A nanobody against an archaeal retroviral-type aspartyl protease

An isoleucine lies on a strand of this archaeal retroviral-type aspartyl protease, among valines, a proline and a second isoleucine, with lysines along the border. The starting nanobody is modelled across this patch, reaching it with all three of its complementarity-determining regions (CDRs). All structures here are computed, and the effect of each sequence change is inferred from those models rather than measured.

Target: MELHEKVKFNGFEIDCEVDTGTNYTVFKRDIFKKAGVKPVKKIKAIFADGREKEVNAYVEQIEIRGCKLPPVILVEGEQNLLGHNVLQQLGAVIDEKKGKIIYRVCPSEIPKI

Starting nanobody: EVQLVESGGGLVQAGGSLGLSCSASGLTSSILAMGWYRQAPGKQREFVARISYYGNTKYADTVKGRFTISRDNAKNTVYLQMNSLKPEDTAVYYCSSLVEGNRLYWGQGTLVTVSS

Folding the sequences together gives this model.
């Protein structure tokens, strides 16, 4: 079962595959270029297949189902993936019977103390 | 564990300037970005400014052109220079740090009061 989610970023709507095995949320490089944002650092990302790779990282805000998240770490990759870091913030639960994803939390757009 | 310590808050007249600093200690992972948020009495906390490890900056529209964020990576310190201060800039200013692993740390806050 392949789950997808639409992610709003800098006026773009990006169709992402839900990927619990990837530690960061991933966008293709051209999305960052079109948005005119710059990387903040290279960091090590871990993908679902166990690959570890140094990739450009970005600190940006995204919106999912009307929920504006606080700034999150996004990384460059070959696919658009909604990864563990964002799924965890949303309290994501997969409903296998209905084939959908449920978000239990909409965190504050302003990071909590 | 990362700890953030702010300093530089105080009372200043409108039109004046004030500099804030925030030092990070206890680092075991890379800091990706540091920044400032503020909370006025009875209001929601709001973003003020952020600076990345590479030095890229972002500012809230309400402070753009008046505030400057900068960093000293050797000291793990971020600075906020606040010029042309207005009474509406009165708030508790909080330092923040986003660290590799998507961990966010906060300072205790420093009060800035801008009198007319």
């Amino acid at each position: 079962m392949e789950l997808h989610e639409k992610v709003k970023f800098n006026g773009f709507e990006i169709d992402c595959e839900v990927d619990t095995g990837t530690n960061y949320t991933v966008f293709k490089r051209d999305i960052f270029k079109k948005a005119g944002v710059k990387p903040v650092k290279k960091i090590k990302a871990i993908f679902a297949d166990g690959r570890e790779k140094e990739v450009n990282a970005y600190v940006e805000q995204i919106e999912i189902r009307g929920c504006k998240l606080p700034p999150v770490i996004l990384v460059e990759g070959e696919q658009n993936l909604l990864g563990h870091n964002v799924l965890q913030q949303l309290g994501a639960v997969i409903d296998e019977k209905k084939g959908k994803i449920i978000y239990r939390v909409c965190p504050s757009e302003i990071p909590k103390i | 564990e990362v700890q953030l310590v702010e300093s530089g808050g105080g009372l200043v007249q409108a039109g004046g300037s004030l500099g804030l600093s925030c030092s990070a200690s206890g680092l075991t992972s890379s800091i990706l970005a540091m920044g400032w948020y503020r909370q006025a009495p009875g209001k929601q906390r709001e973003f003020v400014a952020r600076i990345s490890y590479y030095g890229n900056t972002k500012y809230a529209d309400t402070v753009k052109g008046r505030f400057t964020i900068s960093r000293d990576n050797a000291k793990n310190t971020v600075y906020l220079q606040m010029n042309s201060l207005k009474p509406e800039d009165t708030a508790v200013y909080y330092c923040s740090s986003l660290v590799e692993g998507n961990r966010l740390y906060w300072g205790q806050g420093t009060l800035v009061t801008v009198s007319s």

Residues are numbered sequentially along each chain, without an antibody numbering scheme. The central isoleucine is the target's Ile73, met by the binder's Leu32, Leu98 and Asn102. Every substitution is in the binder, and each mutant is built from and compared with the reference, the best design so far.

The first mutant combines Lys58Tyr in CDR2 with Val99Thr in CDR3, and its predicted binding is greatly reduced. In the reference, Lys58 has no steady partner and Val99 only grazes target Ile73, yet the mutant cannot be placed with confidence. Such sparse contacts do not explain the loss.

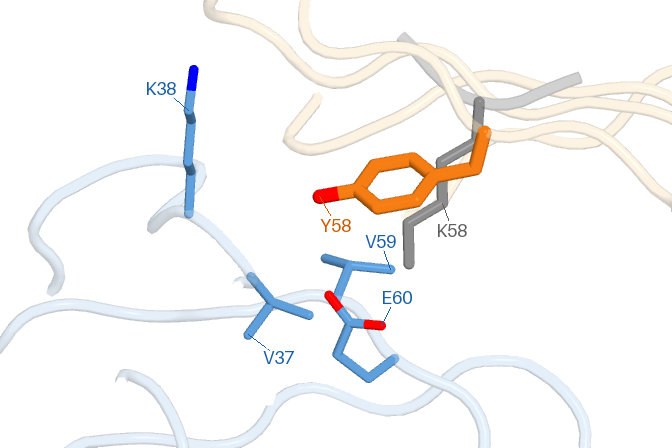
Lys58Tyr near target Lys38, Val59 and Glu60, with the old side chain gray, the new one orange and target residues blue. These views use one predicted model apiece and draw its polar contacts as dashes; some don't hold up in repeat predictions, and the text doesn't count them.

With Ser30Trp in CDR1 and Leu98Trp in CDR3, the design ranks far lower. Ser30 had rested against target Lys41, and Leu98 against target Val59 and Ile73. No reliable binding mode emerges. Tryptophan is much larger than either residue, so crowding is plausible at one site or both.

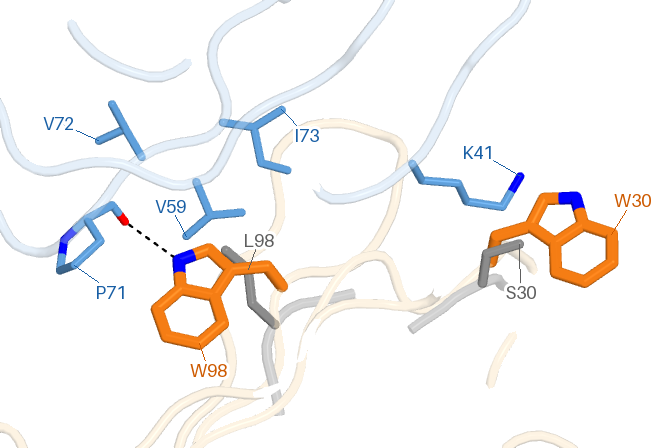
Leu98Trp and Ser30Trp with target Lys41, Val59, Pro71, Val72 and Ile73.

Tyr54Trp and Asn56Thr, both in CDR2, make the modelled interaction much weaker. In the reference, Tyr54 lies along target Pro39, Val40 and Lys41, while Asn56 touches target Lys38 and hydrogen-bonds to the backbone of Pro39. The mutant's placement is uncertain. A wider ring may fit this edge poorly, or the shorter threonine may miss the backbone.

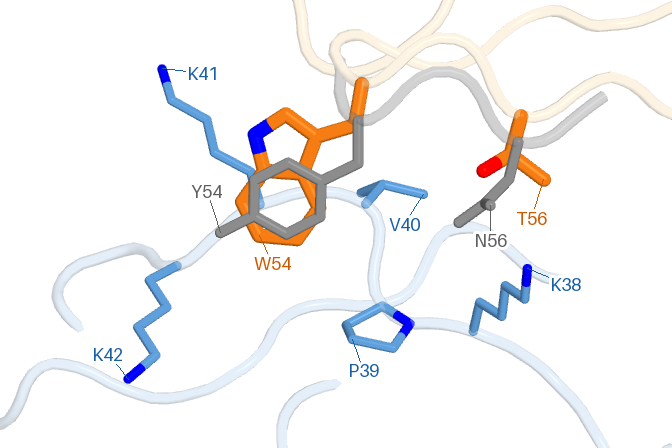
Tyr54Trp and Asn56Thr beside the target stretch from Lys38 to Lys42.

Asn56Tyr, paired with Gly101Ser in CDR3, gives lower predicted affinity. Tyr56 still touches target Lys38 but lacks the hydrogen bond to Pro39, and Ser101 gives up the backbone hydrogen bond that glycine made to target Tyr24. The binder's Glu100 takes over the bond to Tyr24 and its Ser30 gains one to target Lys41, while its Trp106 stops packing against target Lys112. The new bonds apparently do not make up for what is lost.

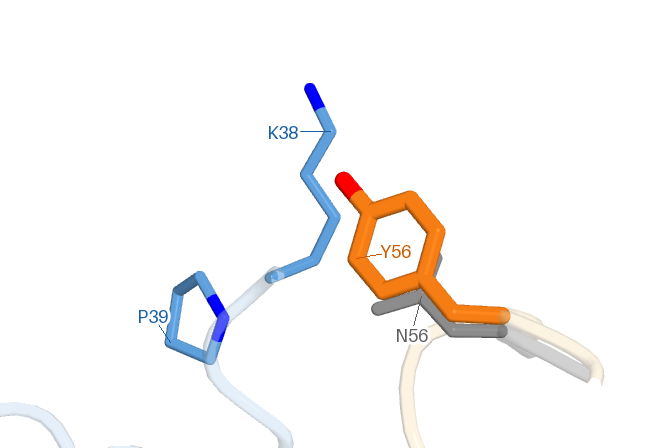
Asn56Tyr next to target Lys38 and Pro39.

When Asn56Thr is combined with Asn102Ile in CDR3, predicted binding falls sharply. Asn102 had lain against target Ile73 and Asn85 and hydrogen-bonded to the Ile73 backbone, which an isoleucine side chain cannot do. No dependable pose is found. Since both replaced asparagines bonded to the target backbone, the loss could arise at either. The starting design is still the reference.

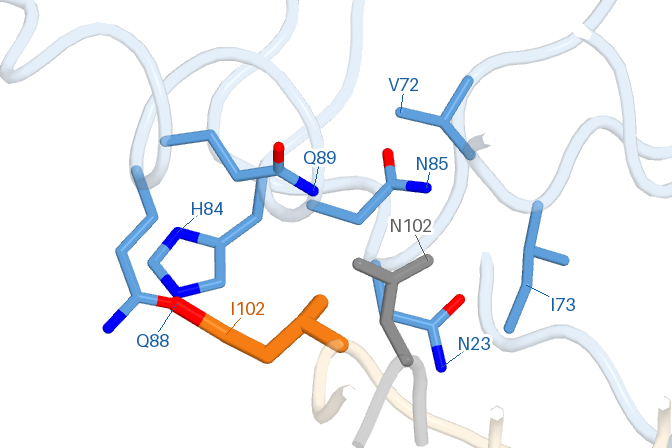
Asn102Ile among target Asn23, Val72, Ile73, His84 and Asn85.

Arg50Tyr and Tyr54Ile, both in CDR2, improve predicted binding. Arg50 had touched target Val59 and Pro71, whereas Tyr50 touches only Pro71, and Ile54 narrows the old tyrosine's contact to target Val40. The nanobody also shifts. Its Ala33 reaches target Val59, its Leu98 adds target Val72, and its framework Tyr37 moves from target Ile110 and Pro111 to Pro70, while its Ser30 leaves target Lys41. The gain may come from better seating on the hydrophobic patch, though neither substitution can be credited alone. This mutant becomes the reference.

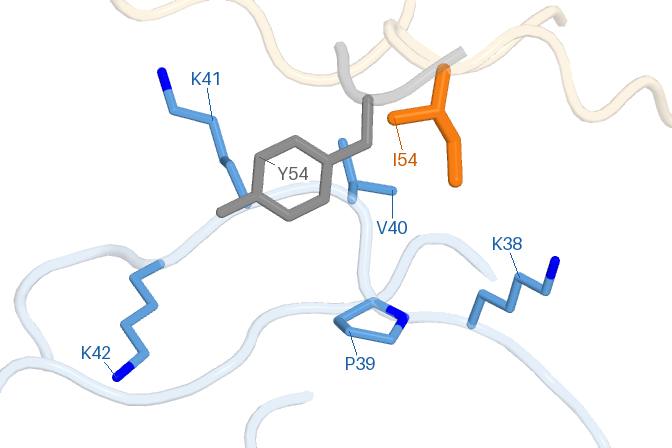
Tyr54Ile alongside target Lys38, Pro39, Val40, Lys41 and Lys42.

The CDR1 pair Leu32Met and Ala33Val leaves predicted binding essentially unchanged. Met32 covers the same target residues as the leucine, Val40, Lys41, Ile43, Val59 and Ile73, and Val33 keeps alanine's contact with Val59. Nearby, the binder's Ser52 replaces its Ile54 against target Val40. Modest hydrophobic exchanges seem to be tolerated here, but with no gain they are not carried forward.

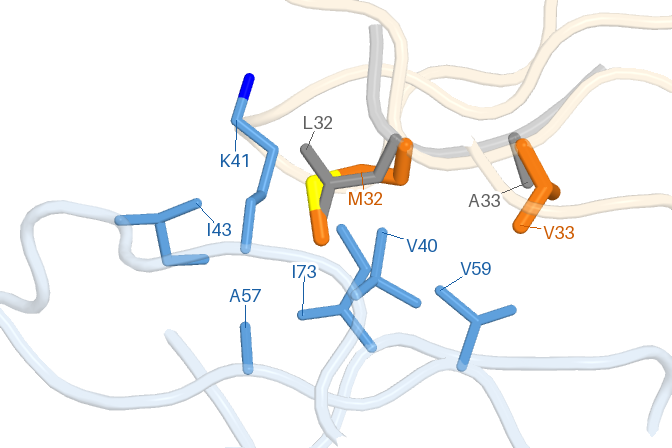
Leu32Met and Ala33Val facing target Val40, Lys41, Ile43, Val59 and Ile73.

A mutant carrying Leu32Glu and Tyr50Leu ranks far below the reference. Leu32 had occupied the middle of the hydrophobic patch and Tyr50 had leaned on target Pro71; now no arrangement of the complex is convincing. Burying a carboxylate among valines and isoleucines costs it its hydration, so Glu32 is the likelier cause, although Leu50 may contribute.

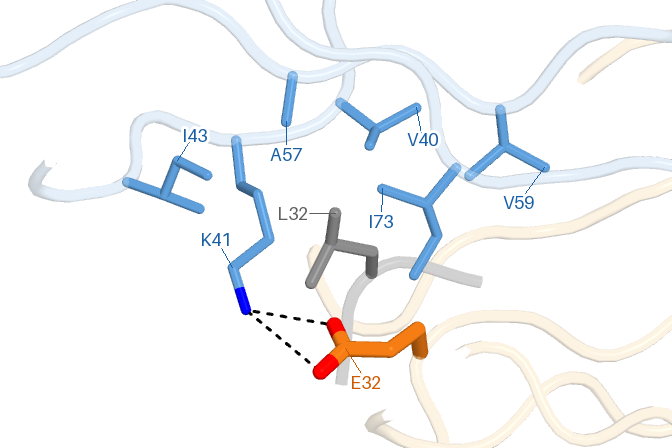
Leu32Glu with target Val40, Lys41, Ile43, Ala57, Val59 and Ile73.

Ala33Pro together with Ile54Arg leads to much lower predicted affinity. The reference residues touch target Val59 and Val40 respectively, but the mutant finds no trustworthy pose. Proline removes a backbone hydrogen-bond donor and may distort the end of CDR1, while arginine brings positive charge toward target Lys38 and Lys41.

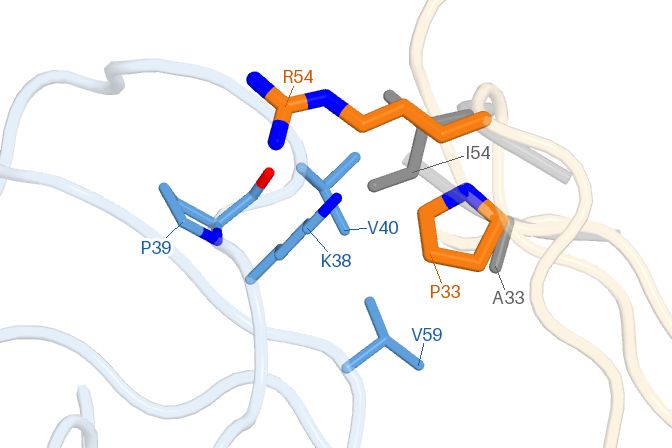
Ile54Arg and Ala33Pro with target Lys38, Pro39, Val40 and Val59.

With Tyr53Leu in CDR2 and Glu100Trp in CDR3, the modelled interaction gets weaker. Position 53 only brushes target Val40, before and after. Glu100 in this reference forms a salt bridge with target Lys41 and lies against Ile43, whereas Trp100 spreads over target Tyr24, Ile43, Ala57 and Ile73 with no charge to offer. The binder's Ile54 picks up target Lys38, but its Leu32 loses target Lys41 and its Ala33 loses target Val59. Broader packing appears to be a poor trade for the ion pair and these neighbouring contacts.

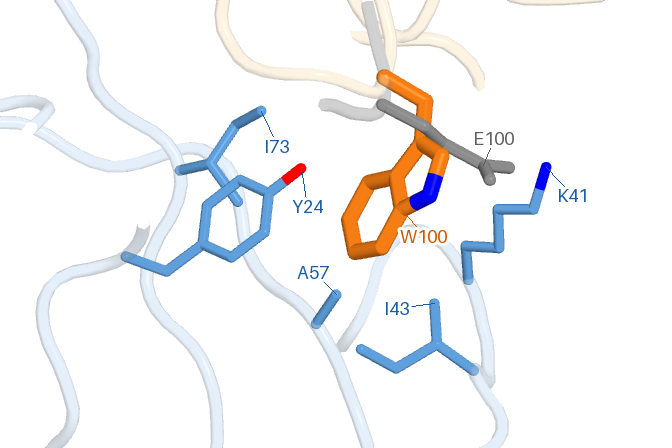
Glu100Trp amid target Tyr24, Lys41, Ile43, Ala57 and Ile73.

Leu32Ile and Leu98Ile together reduce predicted binding greatly. Ile32 keeps target Val59 and Ile73 but no longer reaches Val40, Lys41 or Ile43. Ile98 keeps target Ile73 and exchanges Val59 and Val72 for Pro71. Isoleucine has leucine's atoms but branches closer to the backbone, so the result suggests that the patch selects for shape as well as hydrophobicity.

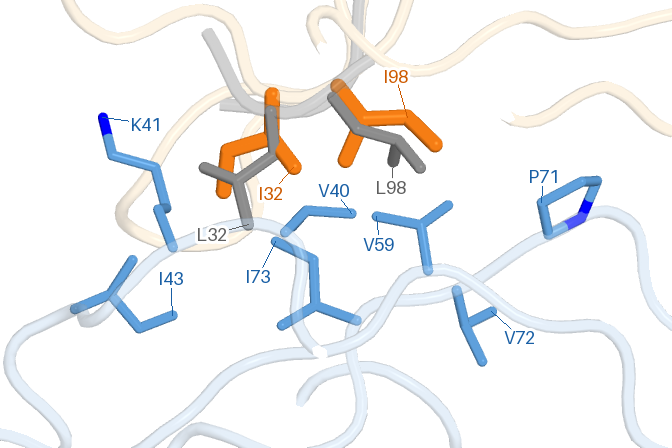
Leu32Ile and Leu98Ile with target Val40, Ile43, Val59, Pro71, Val72 and Ile73.

For Ile54Lys with Leu98Phe, predicted affinity is far lower. Ile54 had met target Val40, and Leu98 had fitted against target Val59, Val72 and Ile73; the mutant cannot be docked with any assurance. Lysine may be repelled by the target's own lysines, and a rigid ring may not fit the space that leucine fills.

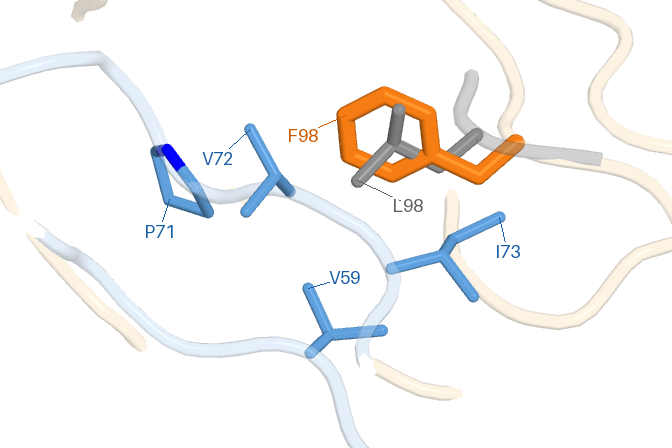
Leu98Phe opposite target Val59, Pro71, Val72 and Ile73.

Tyr50Asn and Asn102Asp make the modelled interaction stronger. Asn50 preserves the contact with target Pro71, so a ring is apparently unnecessary there. Asn102 in the reference touches only target Asn85, while Asp102, similar in shape but charged, touches both Asn85 and Tyr24. The binder's Ile54 also gains target Lys38. These small additions may contribute, but they do not show which substitution matters more. Both are carried into the new reference.

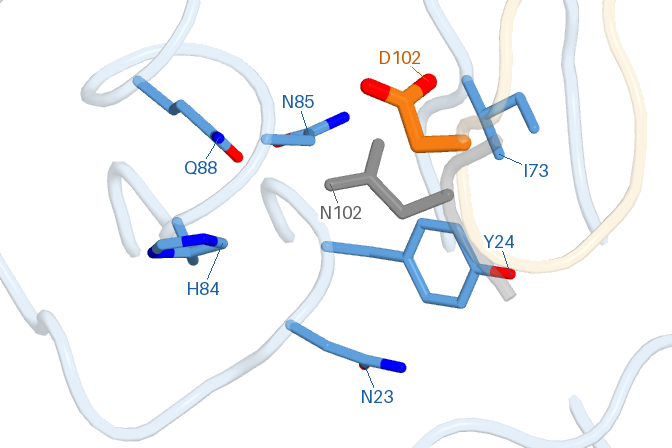
Asn102Asp among target Asn23, Tyr24, Ile73, His84 and Asn85.

Combining Ile54Tyr with Glu100Phe puts the design far lower in the ranking. Ile54 had lain against target Lys38 and Val40, and Glu100 had paired with target Lys41; the mutant's position is left unresolved. Tyrosine at 54 was compatible with the starting pose, so suspicion falls more on the missing salt bridge, although the ring may suit the shifted pose less well.

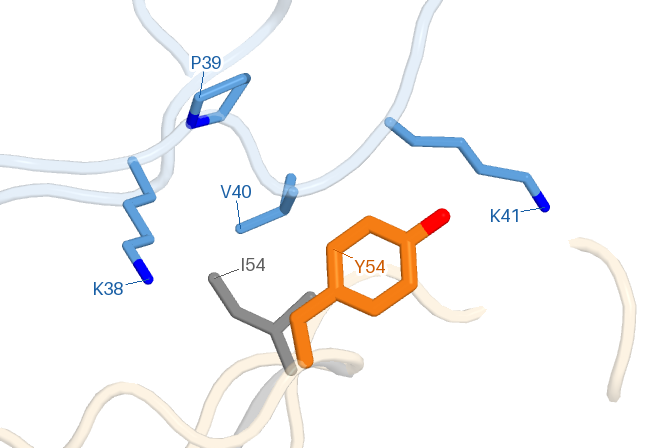
Ile54Tyr by target Lys38, Pro39, Val40 and Lys41.

Predicted binding is strongly reduced by Ser29Glu in CDR1 together with Glu100Leu. The backbone of Ser29 had hydrogen-bonded to target Lys41, which Glu29 hardly reaches. Leu100 stays against target Ile43 but cannot form the salt bridge, and the binder's Leu32 loses its own contact with Ile43. Lys41 is thus deprived of both polar partners, and a carboxylate on CDR1 does not appear to stand in for the one on CDR3.

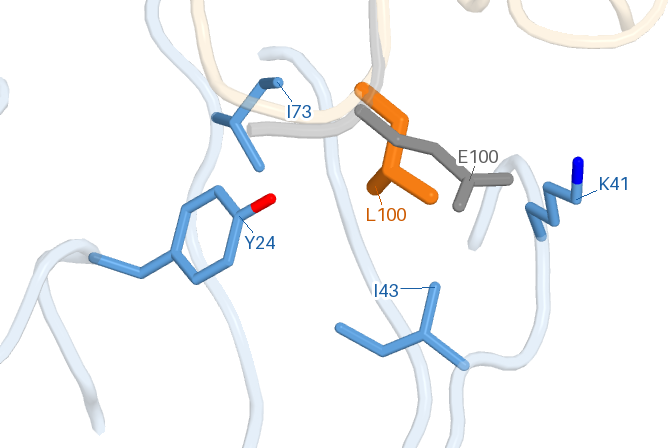
Glu100Leu with target Tyr24, Lys41, Ile43 and Ile73.

With Leu32Trp and Glu100Met, the modelled interaction becomes much weaker. Trp32 keeps leucine's partners and adds target Ala57, but the pose shifts and the binder's Ala33 leaves target Val59. Met100 merely skims target Tyr24 and Ile73, having given up Lys41 and Ile43. The large ring may pry the surfaces apart, an effect that cannot be separated from loss of the ion pair.

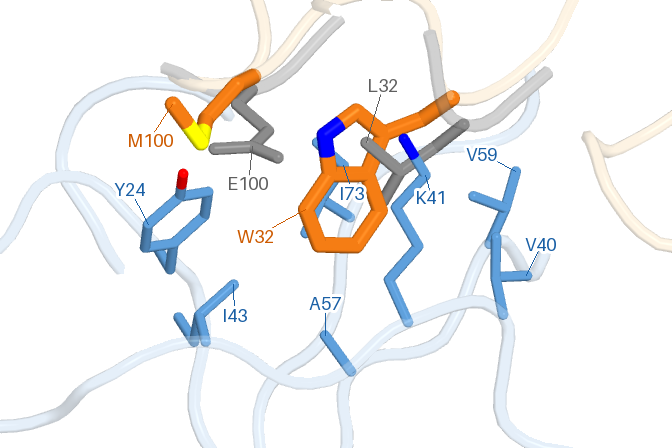
Leu32Trp and Glu100Met with target Tyr24, Val40, Lys41, Ile43, Ala57, Val59 and Ile73.

The best design overall is the reference formed by Tyr50Asn and Asn102Asp, which differs from the start by Arg50Asn, Tyr54Ile and Asn102Asp. It ranks far higher than the starting nanobody, although its predicted interface is only moderately confident.

Final nanobody: EVQLVESGGGLVQAGGSLGLSCSASGLTSSILAMGWYRQAPGKQREFVANISYIGNTKYADTVKGRFTISRDNAKNTVYLQMNSLKPEDTAVYYCSSLVEGDRLYWGQGTLVTVSS

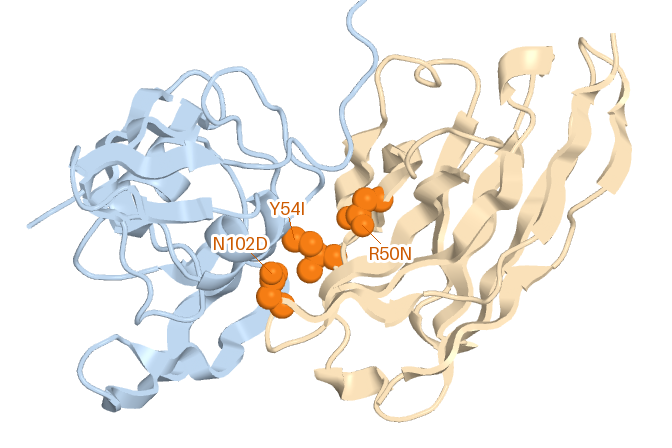
The whole final complex, with the target pale blue, the binder pale orange and side chains that differ from the start as orange spheres.

The predictions favor a binder that covers the target's Val40, Ile43, Val59, Val72 and Ile73 with medium-sized aliphatic side chains. Leucines at binder positions 32 and 98 form this core, with alanine at 33; methionine at 32 and valine at 33 are tolerated together. Isoleucine at 54 meets target Lys38 and Val40, while the binder's Tyr37, Phe47 and Asn50 cover target Pro70 and Pro71.

Around that core, the predictions favor polar partners: the binder's Glu100 and Ser29 backbone for target Lys41, its Lys58 in a salt bridge with target Glu60, its Gly101 backbone for target Tyr24, and its Asp102 beside target Tyr24 and Asn85. They disfavor mutants with a hydrophobic residue at 100, an aromatic ring or isoleucine at 32 or 98, glutamate at 32, proline at 33, positive charge at 54, or a replacement for Asn56. Every substitution was made as one of a pair, so these preferences are inferences, best supported where a pattern recurs with different partners, as it does at positions 98 and 100.